User: The target is a T9SS C-terminal target domain-containing protein from Bacteroides.

Target sequence: MSQSVKSNREKSKIENNSDLYINYELKQSGNVTVSLFNLQGQQLATIQHTSLSAGLYNETISMDSYPTGEYLLRITTGEKVYAKKLFKK

Starting binder sequence: DDETIELTLKINAKLTGSDADKIKSKLITVEVYDDKDGLQARVKSTIDGDPYTVEATFDHDSDEFIIMVFVDGKSKIALLPRDERTKTVNVN

Backbone model:
């Protein structure tokens, strides 16, 4: 569904310093929303961009204030949606 | 080769505060993800009952799916193991 043709997939990981690094590719210009949820479904953070050009992007969300556990990262690019479950140590 | 699975979601939309009027006019979005290929199904509908039933059809190629339900600016998440075909989500 949201597979990149250029072999770059979205990559997200939480480092030991509690930063979530999010890499994604925008295939055509459009709006982007990056949202983080706990597994109860509460939105914890959101980053919104309007009218980004096609390209590769990097975002960072601080996880320092969130407890150890699992989270859901959701990225909307135009009408496409990608989601990934993450674990914070 | 391909196996298409029909998932039935039972949505309990008993919201706190104002009762039937809040539920009857609410838009609902249900999204089903796997952790490999992302979005597998999205259903947009209007809640017209409690409980409200939503059906989604998608290819069953993962051990676990993530179900996300959006109602009235709120969201809920449930996990669906591959051998389940019905899930209840409480939206309140």

Advisor: All the structures and binding effects discussed here are computed predictions, and none has been measured.

User: What does S75→T do to the binder?

Advisor: The mutant ranks about the same, so the starting sequence stays as the working design. In the binder's sixth strand, S75 hydrogen-bonds to the backbone of target G41, whereas threonine, with its extra methyl, leans on target F37. Binder Y33 also loses touch with target V81. The gains and losses may roughly cancel.

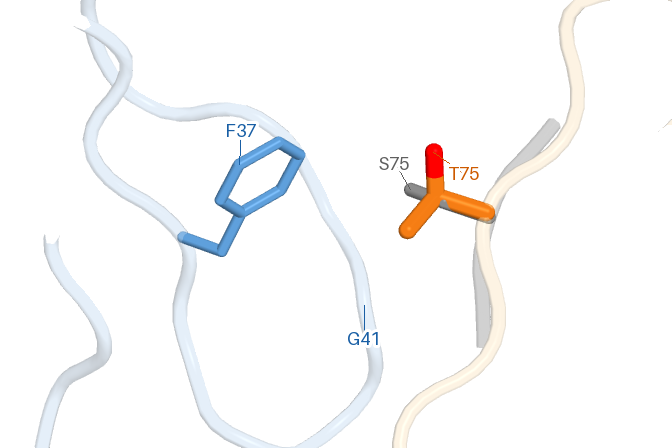
S75→T near target F37 and G41, with the old side chain in gray, the new one in orange and target residues in blue. These views use one predicted model apiece and draw its polar contacts as dashes; the description keeps to bonds found in a majority of the models.

User: What about Y33→F + R42→K + M68→A + I77→P?

Advisor: That ranks far worse, with no reliable pose to inspect. Originally, binder M68 and I77 cover a hydrophobic patch formed by target F37, L39 and L72, while binder Y33 hydrogen-bonds to target R74, near binder R42. Alanine offers less surface and proline disrupts strands, both plausible causes, but the four substitutions cannot be separated.

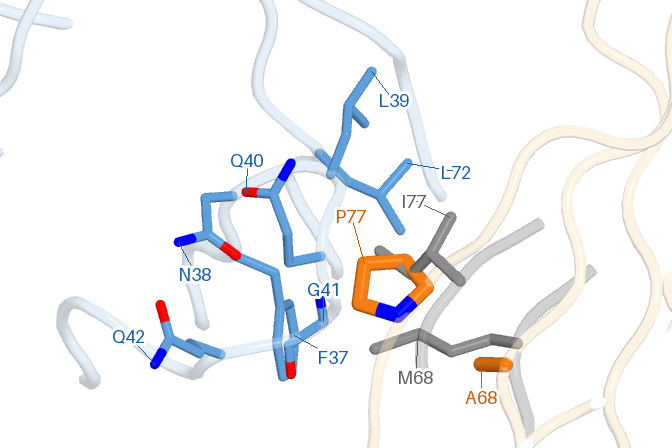
I77→P and M68→A laid onto the earlier pose, near target F37, L39 and L72.

User: And S62→N?

Advisor: The ranking is essentially unchanged, and the working design keeps serine. Neither residue makes a lasting target contact from this binder loop. Binder Y33 again lets go of target V81, apparently at little cost.

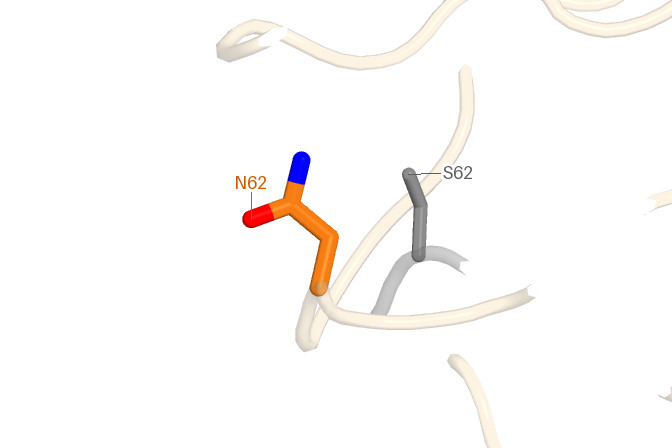
S62→N, with no target residue close enough to draw.

User: How does K76→P fare?

Advisor: It ranks worse. Lysine and proline alike only graze target Q40 and G41, but neighboring binder S75 loses its hydrogen bond to G41. Proline lacks a backbone NH and may distort the sixth strand. Binder Y33, M68 and S75 pick up contacts with target Y82, R74 and F37 respectively, evidently without compensating.

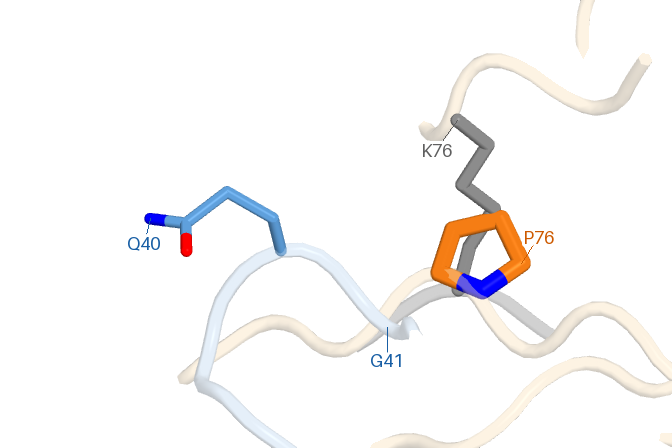
K76→P beside target Q40 and G41.

User: What happens with L39→K + Q40→A + S75→T + V89→I in the binder?

Advisor: This mutant ranks better and becomes the working design. The binder's loop residue 39 gives up its contact with target V81, T75 only brushes the target around F37 and G41, and binder positions 40 and 89 make no stable contact before or after. Elsewhere, binder Y33 gains target Y82 and binder M68 gains target R74. Those contacts also appear with K76→P, so they do not readily explain the gain, and no single substitution can be credited.

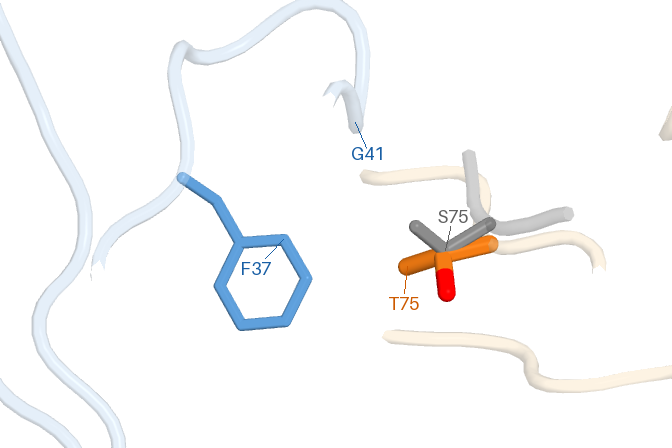
S75→T beside target F37 and G41.

User: What is the effect of E31→L?

Advisor: Far worse is how it ranks, and the binder has no dependable placement. From the second strand, binder E31 forms a salt bridge with target R74 and rests against target V81. Leucine could suit the valine but cannot pair with arginine. Since this substitution comes alone, it suggests that this pose relies on an acidic partner for R74.

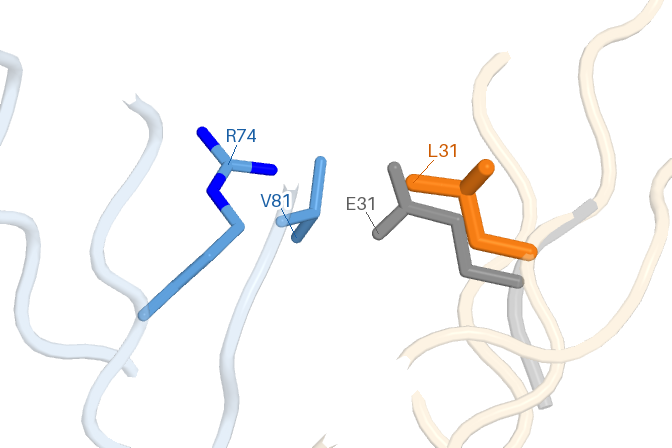
E31→L beside target R74 and V81.

User: And E31→L + K44→M + E64→I + M68→V?

Advisor: It also ranks far worse, without a convincing complex. Two salt bridges become impossible: binder E31 to target R74 and binder E64 to target K85. Valine also shortens binder residue 68, which spans target F37, L72 and R74, while binder K44 only skims target E79. E31→L is damaging enough alone, so this says little about the others.

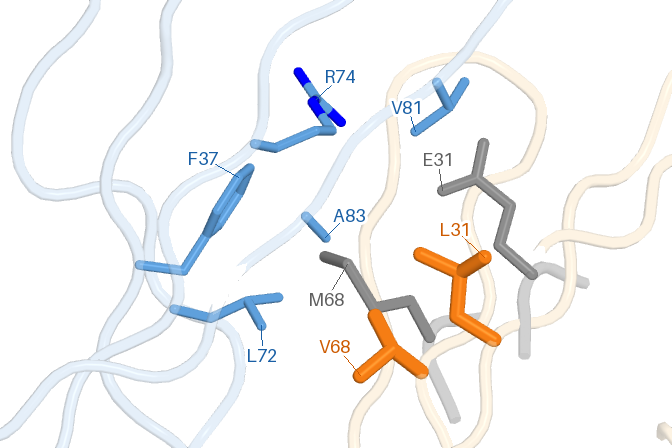
M68→V and E31→L near target F37, L72, R74, V81 and A83.

User: What does G38→K do?

Advisor: The mutant ranks worse. In a binder loop, G38 makes a backbone-to-backbone hydrogen bond with target A83. Lysine loses that bond and lies against target Y82 and K84, bringing two positive charges together. Both the lost bond and the repulsion probably contribute.

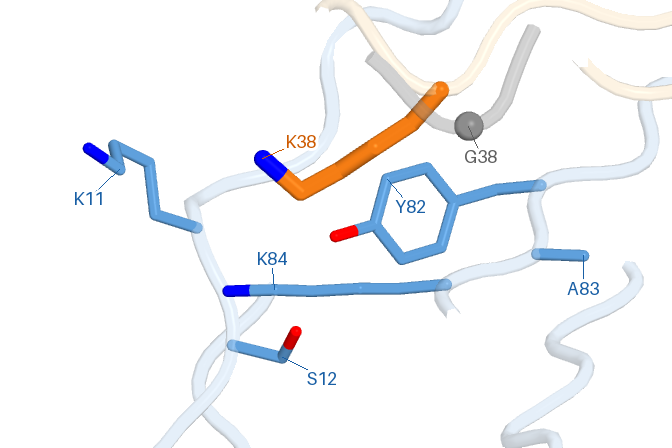
G38→K near target Y82, A83 and K84.

User: How about E31→R + K44→R?

Advisor: This pair ranks far worse and yields no trustworthy pose. K44→R preserves the charge of a binder residue at the fringe, by target E79. E31→R is the likelier cause, since it replaces the salt-bridge partner of target R74 with another arginine.

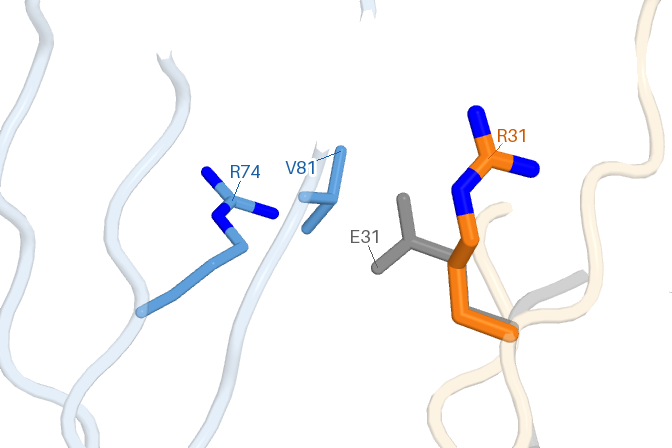
E31→R beside target R74 and V81.

User: And E31→K + K44→S + T46→K + A56→V?

Advisor: Again the mutant ranks far worse, its placement uncertain. Binder T46 and A56 have no lasting target contact in the working design, and K44 has very little. The shared feature is the missing glutamate opposite target R74: leucine, arginine and lysine at binder position 31 all accompany a large drop.

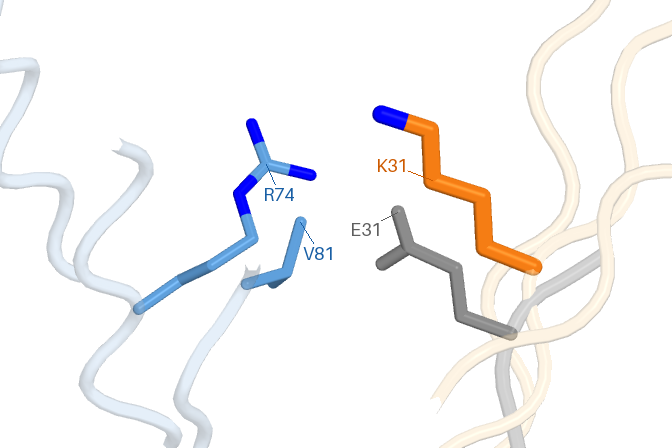
E31→K beside target R74 and V81.

User: What comes of I66→D?

Advisor: It ranks far worse. In the binder's fifth strand, I66 sits against target L72. Aspartate trades that contact for a salt bridge with target K85. The likely lesson is that a new charge pair cannot repay the loss of hydrophobic cover, especially with a carboxylate placed near leucine.

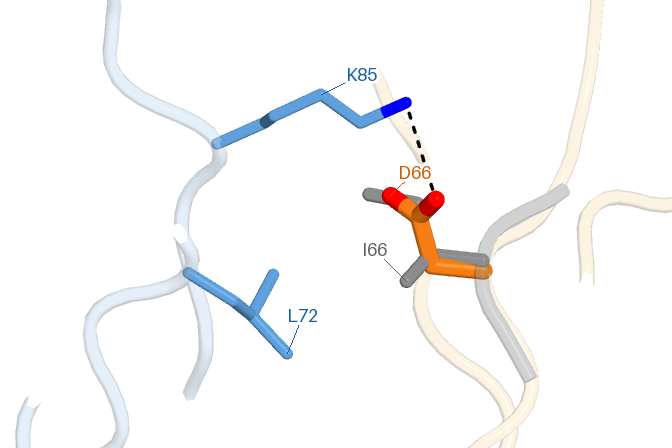
I66→D near target L72 and K85.

User: What about E64→I + F70→L?

Advisor: The mutant ranks far worse, and no clear binding arrangement emerges. Both positions lie in the binder's fifth strand, where E64 pairs with target K85 and F70 lies against target R74. Isoleucine has no charge, and leucine lacks the aromatic face that suits arginine. Either loss could be responsible.

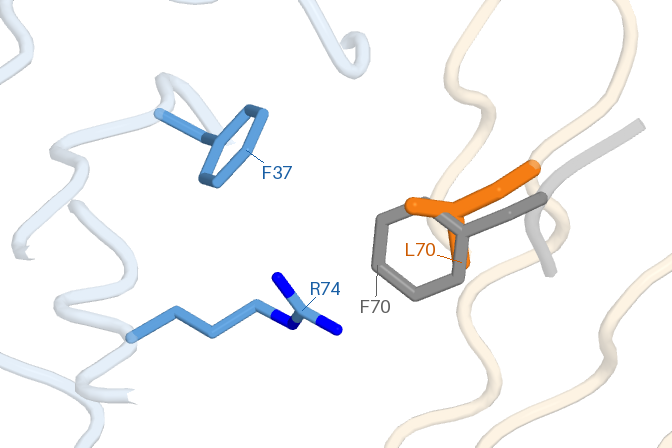
F70→L near target F37 and R74.

User: How does Y33→L + D37→Q + R42→E + M68→R compare?

Advisor: It ranks worse, in a shifted pose. Binder Y33 covers target V81, Y82 and A83, but leucine reaches only A83. Binder residue 42 loses V81, and residue 37 stays marginal. Binder R68 gives up methionine's hydrophobic contacts and puts a positive charge near target R74, which binder F70 no longer touches. Binder L79 gains target L39, but lost packing and repulsion plausibly outweigh that.

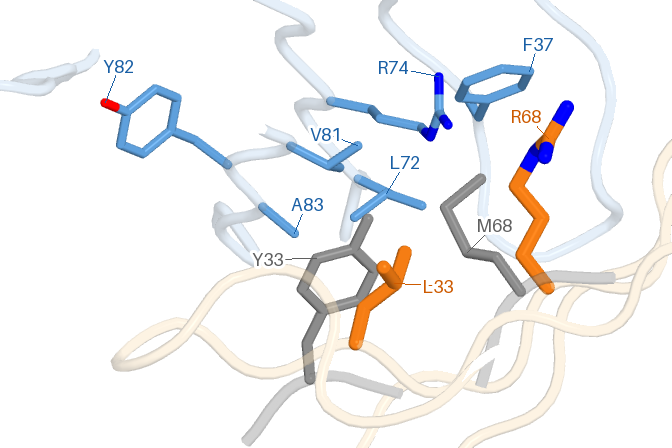
Y33→L and M68→R near target F37, L72, R74, V81, Y82 and A83.

User: And D37→G + I77→M?

Advisor: This one ranks far worse, with no settled pose. Binder D37 only grazes target Y82, whereas binder I77 nestles against target L39, G41 and L72. Flexible methionine may fit there less well than branched isoleucine, or glycine may loosen the binder's loop; the pair leaves that open.

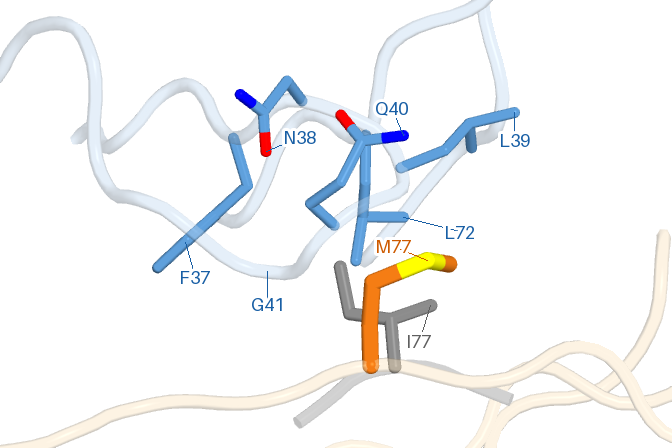
I77→M near target F37, L39, G41 and L72.

User: What does S18→K + Y33→D + D37→F + F70→T give?

Advisor: A mutant that ranks far worse and cannot be placed with confidence. Binder loop residues S18 and D37 have little or no target contact to lose. However, two binder rings disappear, Y33 from target V81, Y82 and A83, and F70 from target R74. Their small polar replacements probably cover these surfaces poorly.

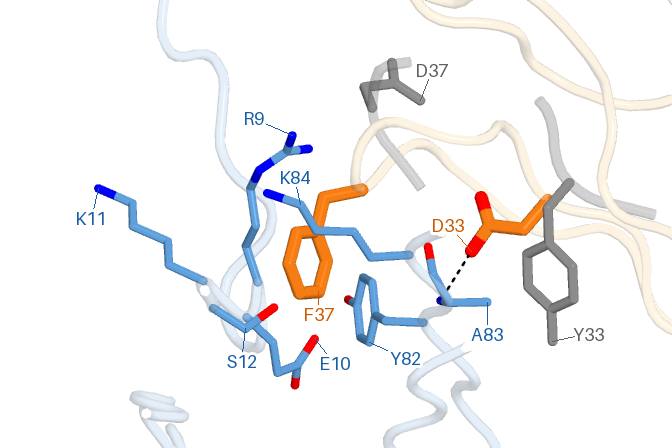
D37→F and Y33→D near target R9, Y82, A83 and K84.

User: What about Y33→F + T57→V?

Advisor: It ranks better and is carried forward as the working design. The pose shifts: binder F33 leaves the interface, and V57, in the fourth strand, takes over target V81, Y82 and A83, which threonine did not reach. Valine is threonine's nonpolar look-alike, a plausible match for that surface.

Binder E55 replaces E31 as the salt-bridge partner of target R74 and also touches V81, while binder D59 meets target K84. Binder R42 loses V81, and binder M68 loses target F37. The gain belongs to the two substitutions jointly.

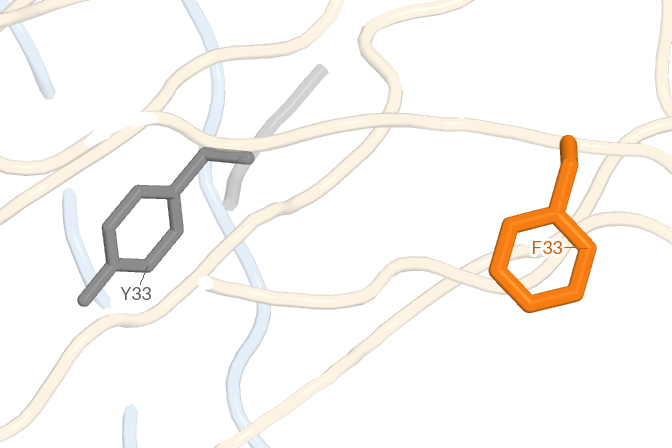
Y33→F with the old binder laid onto the new pose and no target residue close enough to draw.

User: And L27→R + V57→F + S62→N + A78→G?

Advisor: That mutant ranks worse, and the pose moves. Binder F57 keeps target V81 and A83 but loses Y82, and binder N62 comes closer to target K85. Binder positions 27 and 78 stay out of contact, while target F37 passes from binder I77 to M68. Phenylalanine may be too bulky, or glycine may weaken the sixth strand, but neither is isolated.

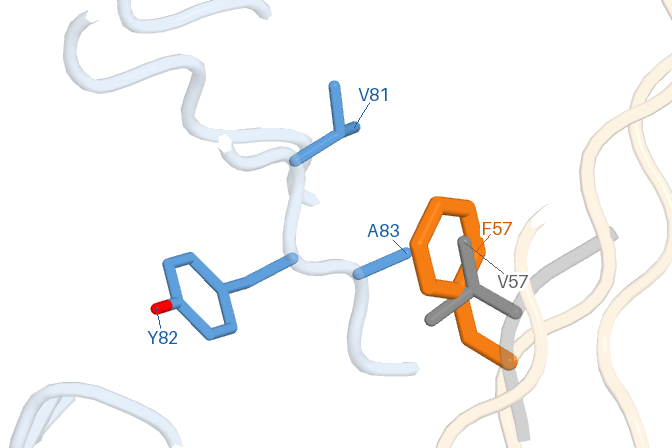
V57→F beside target V81, Y82 and A83.

User: What does K36→E do?

Advisor: It ranks better, making this the new working design. Binder K36, in a loop, has no stable target contact, and glutamate only just reaches target R9. The pose shifts, with binder R42 hydrogen-bonding to the backbone of target G78 but also approaching the like-charged R74. Direct contact explains little; the charge reversal may simply suit this lysine- and arginine-rich face.

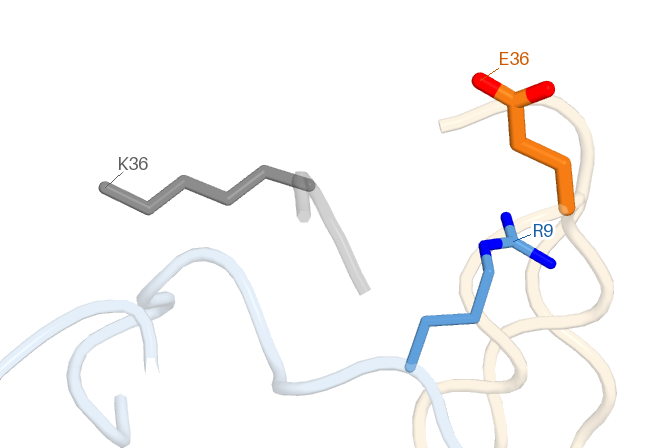
K36→E near target R9, with the old binder laid onto the new pose.

User: How does K39→L + A40→L + E55→L + I77→L fare in the binder?

Advisor: It ranks far worse, and the pose shifts again. Binder L55 loses glutamate's contacts with target R74 and V81. Binder L77 keeps target L39 and L72 but loses F37 and G41, and the two loop leucines add almost nothing. Binder E31 and F33 return to the target, but R42 loses target G78, V57 loses A83 and D59 loses K84. Restoring the older contacts apparently cannot offset these losses.

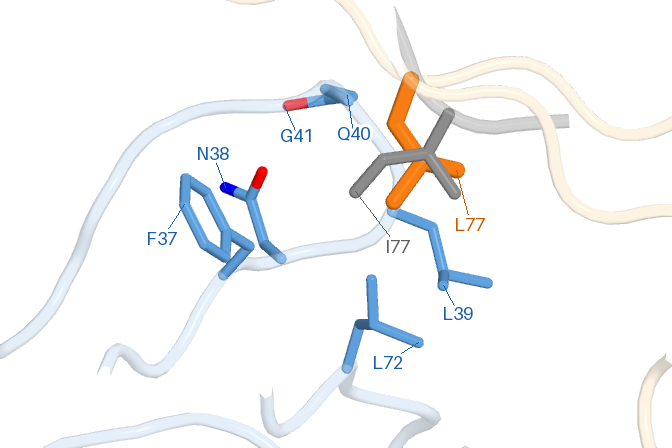
I77→L near target F37, L39, G41 and L72.

User: Which design is best overall?

Advisor: The working design after K36→E, which ranks far better than the start and has a confidently predicted interface. It carries Y33→F + K36→E + L39→K + Q40→A + T57→V + S75→T + V89→I.

Final sequence: DDETIELTLKINAKLTGSDADKIKSKLITVEVFDDEDGKAARVKSTIDGDPYTVEAVFDHDSDEFIIMVFVDGKTKIALLPRDERTKTINVN

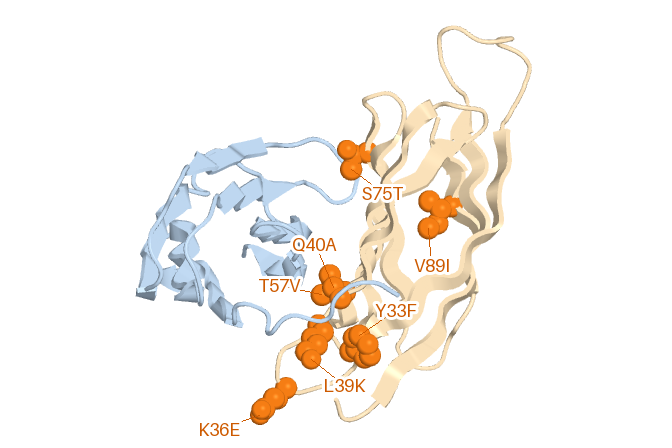
The final complex, with the target in pale blue, the binder in pale orange and side chains that differ from the start as orange spheres.

User: What does this target want from a binder?

Advisor: The predictions favor a hydrophobic center bordered by acidic side chains. Binder I66, M68 and I77 cover target L72, with I77 and T75 extending over target F37 and G41. Compact, nonpolar binder V57 fits against target V81 and A83.

Target R74 favors a glutamate partner, binder E31 in the early pose and E55 in the final one, with binder F70's ring alongside. Binder D37, D61 and E64 pair with target R9, K84 and K85 respectively, and binder D59 and R42 hydrogen-bond to the backbone of target K85 and G78. Glutamate is favored over lysine at binder position 36.

The predictions argue against removing R74's acidic partner, putting aspartate at binder position 66, lysine at 38 or proline at 76. On weaker evidence from combined substitutions, they also discourage replacing binder M68, F70 or I77, or enlarging V57.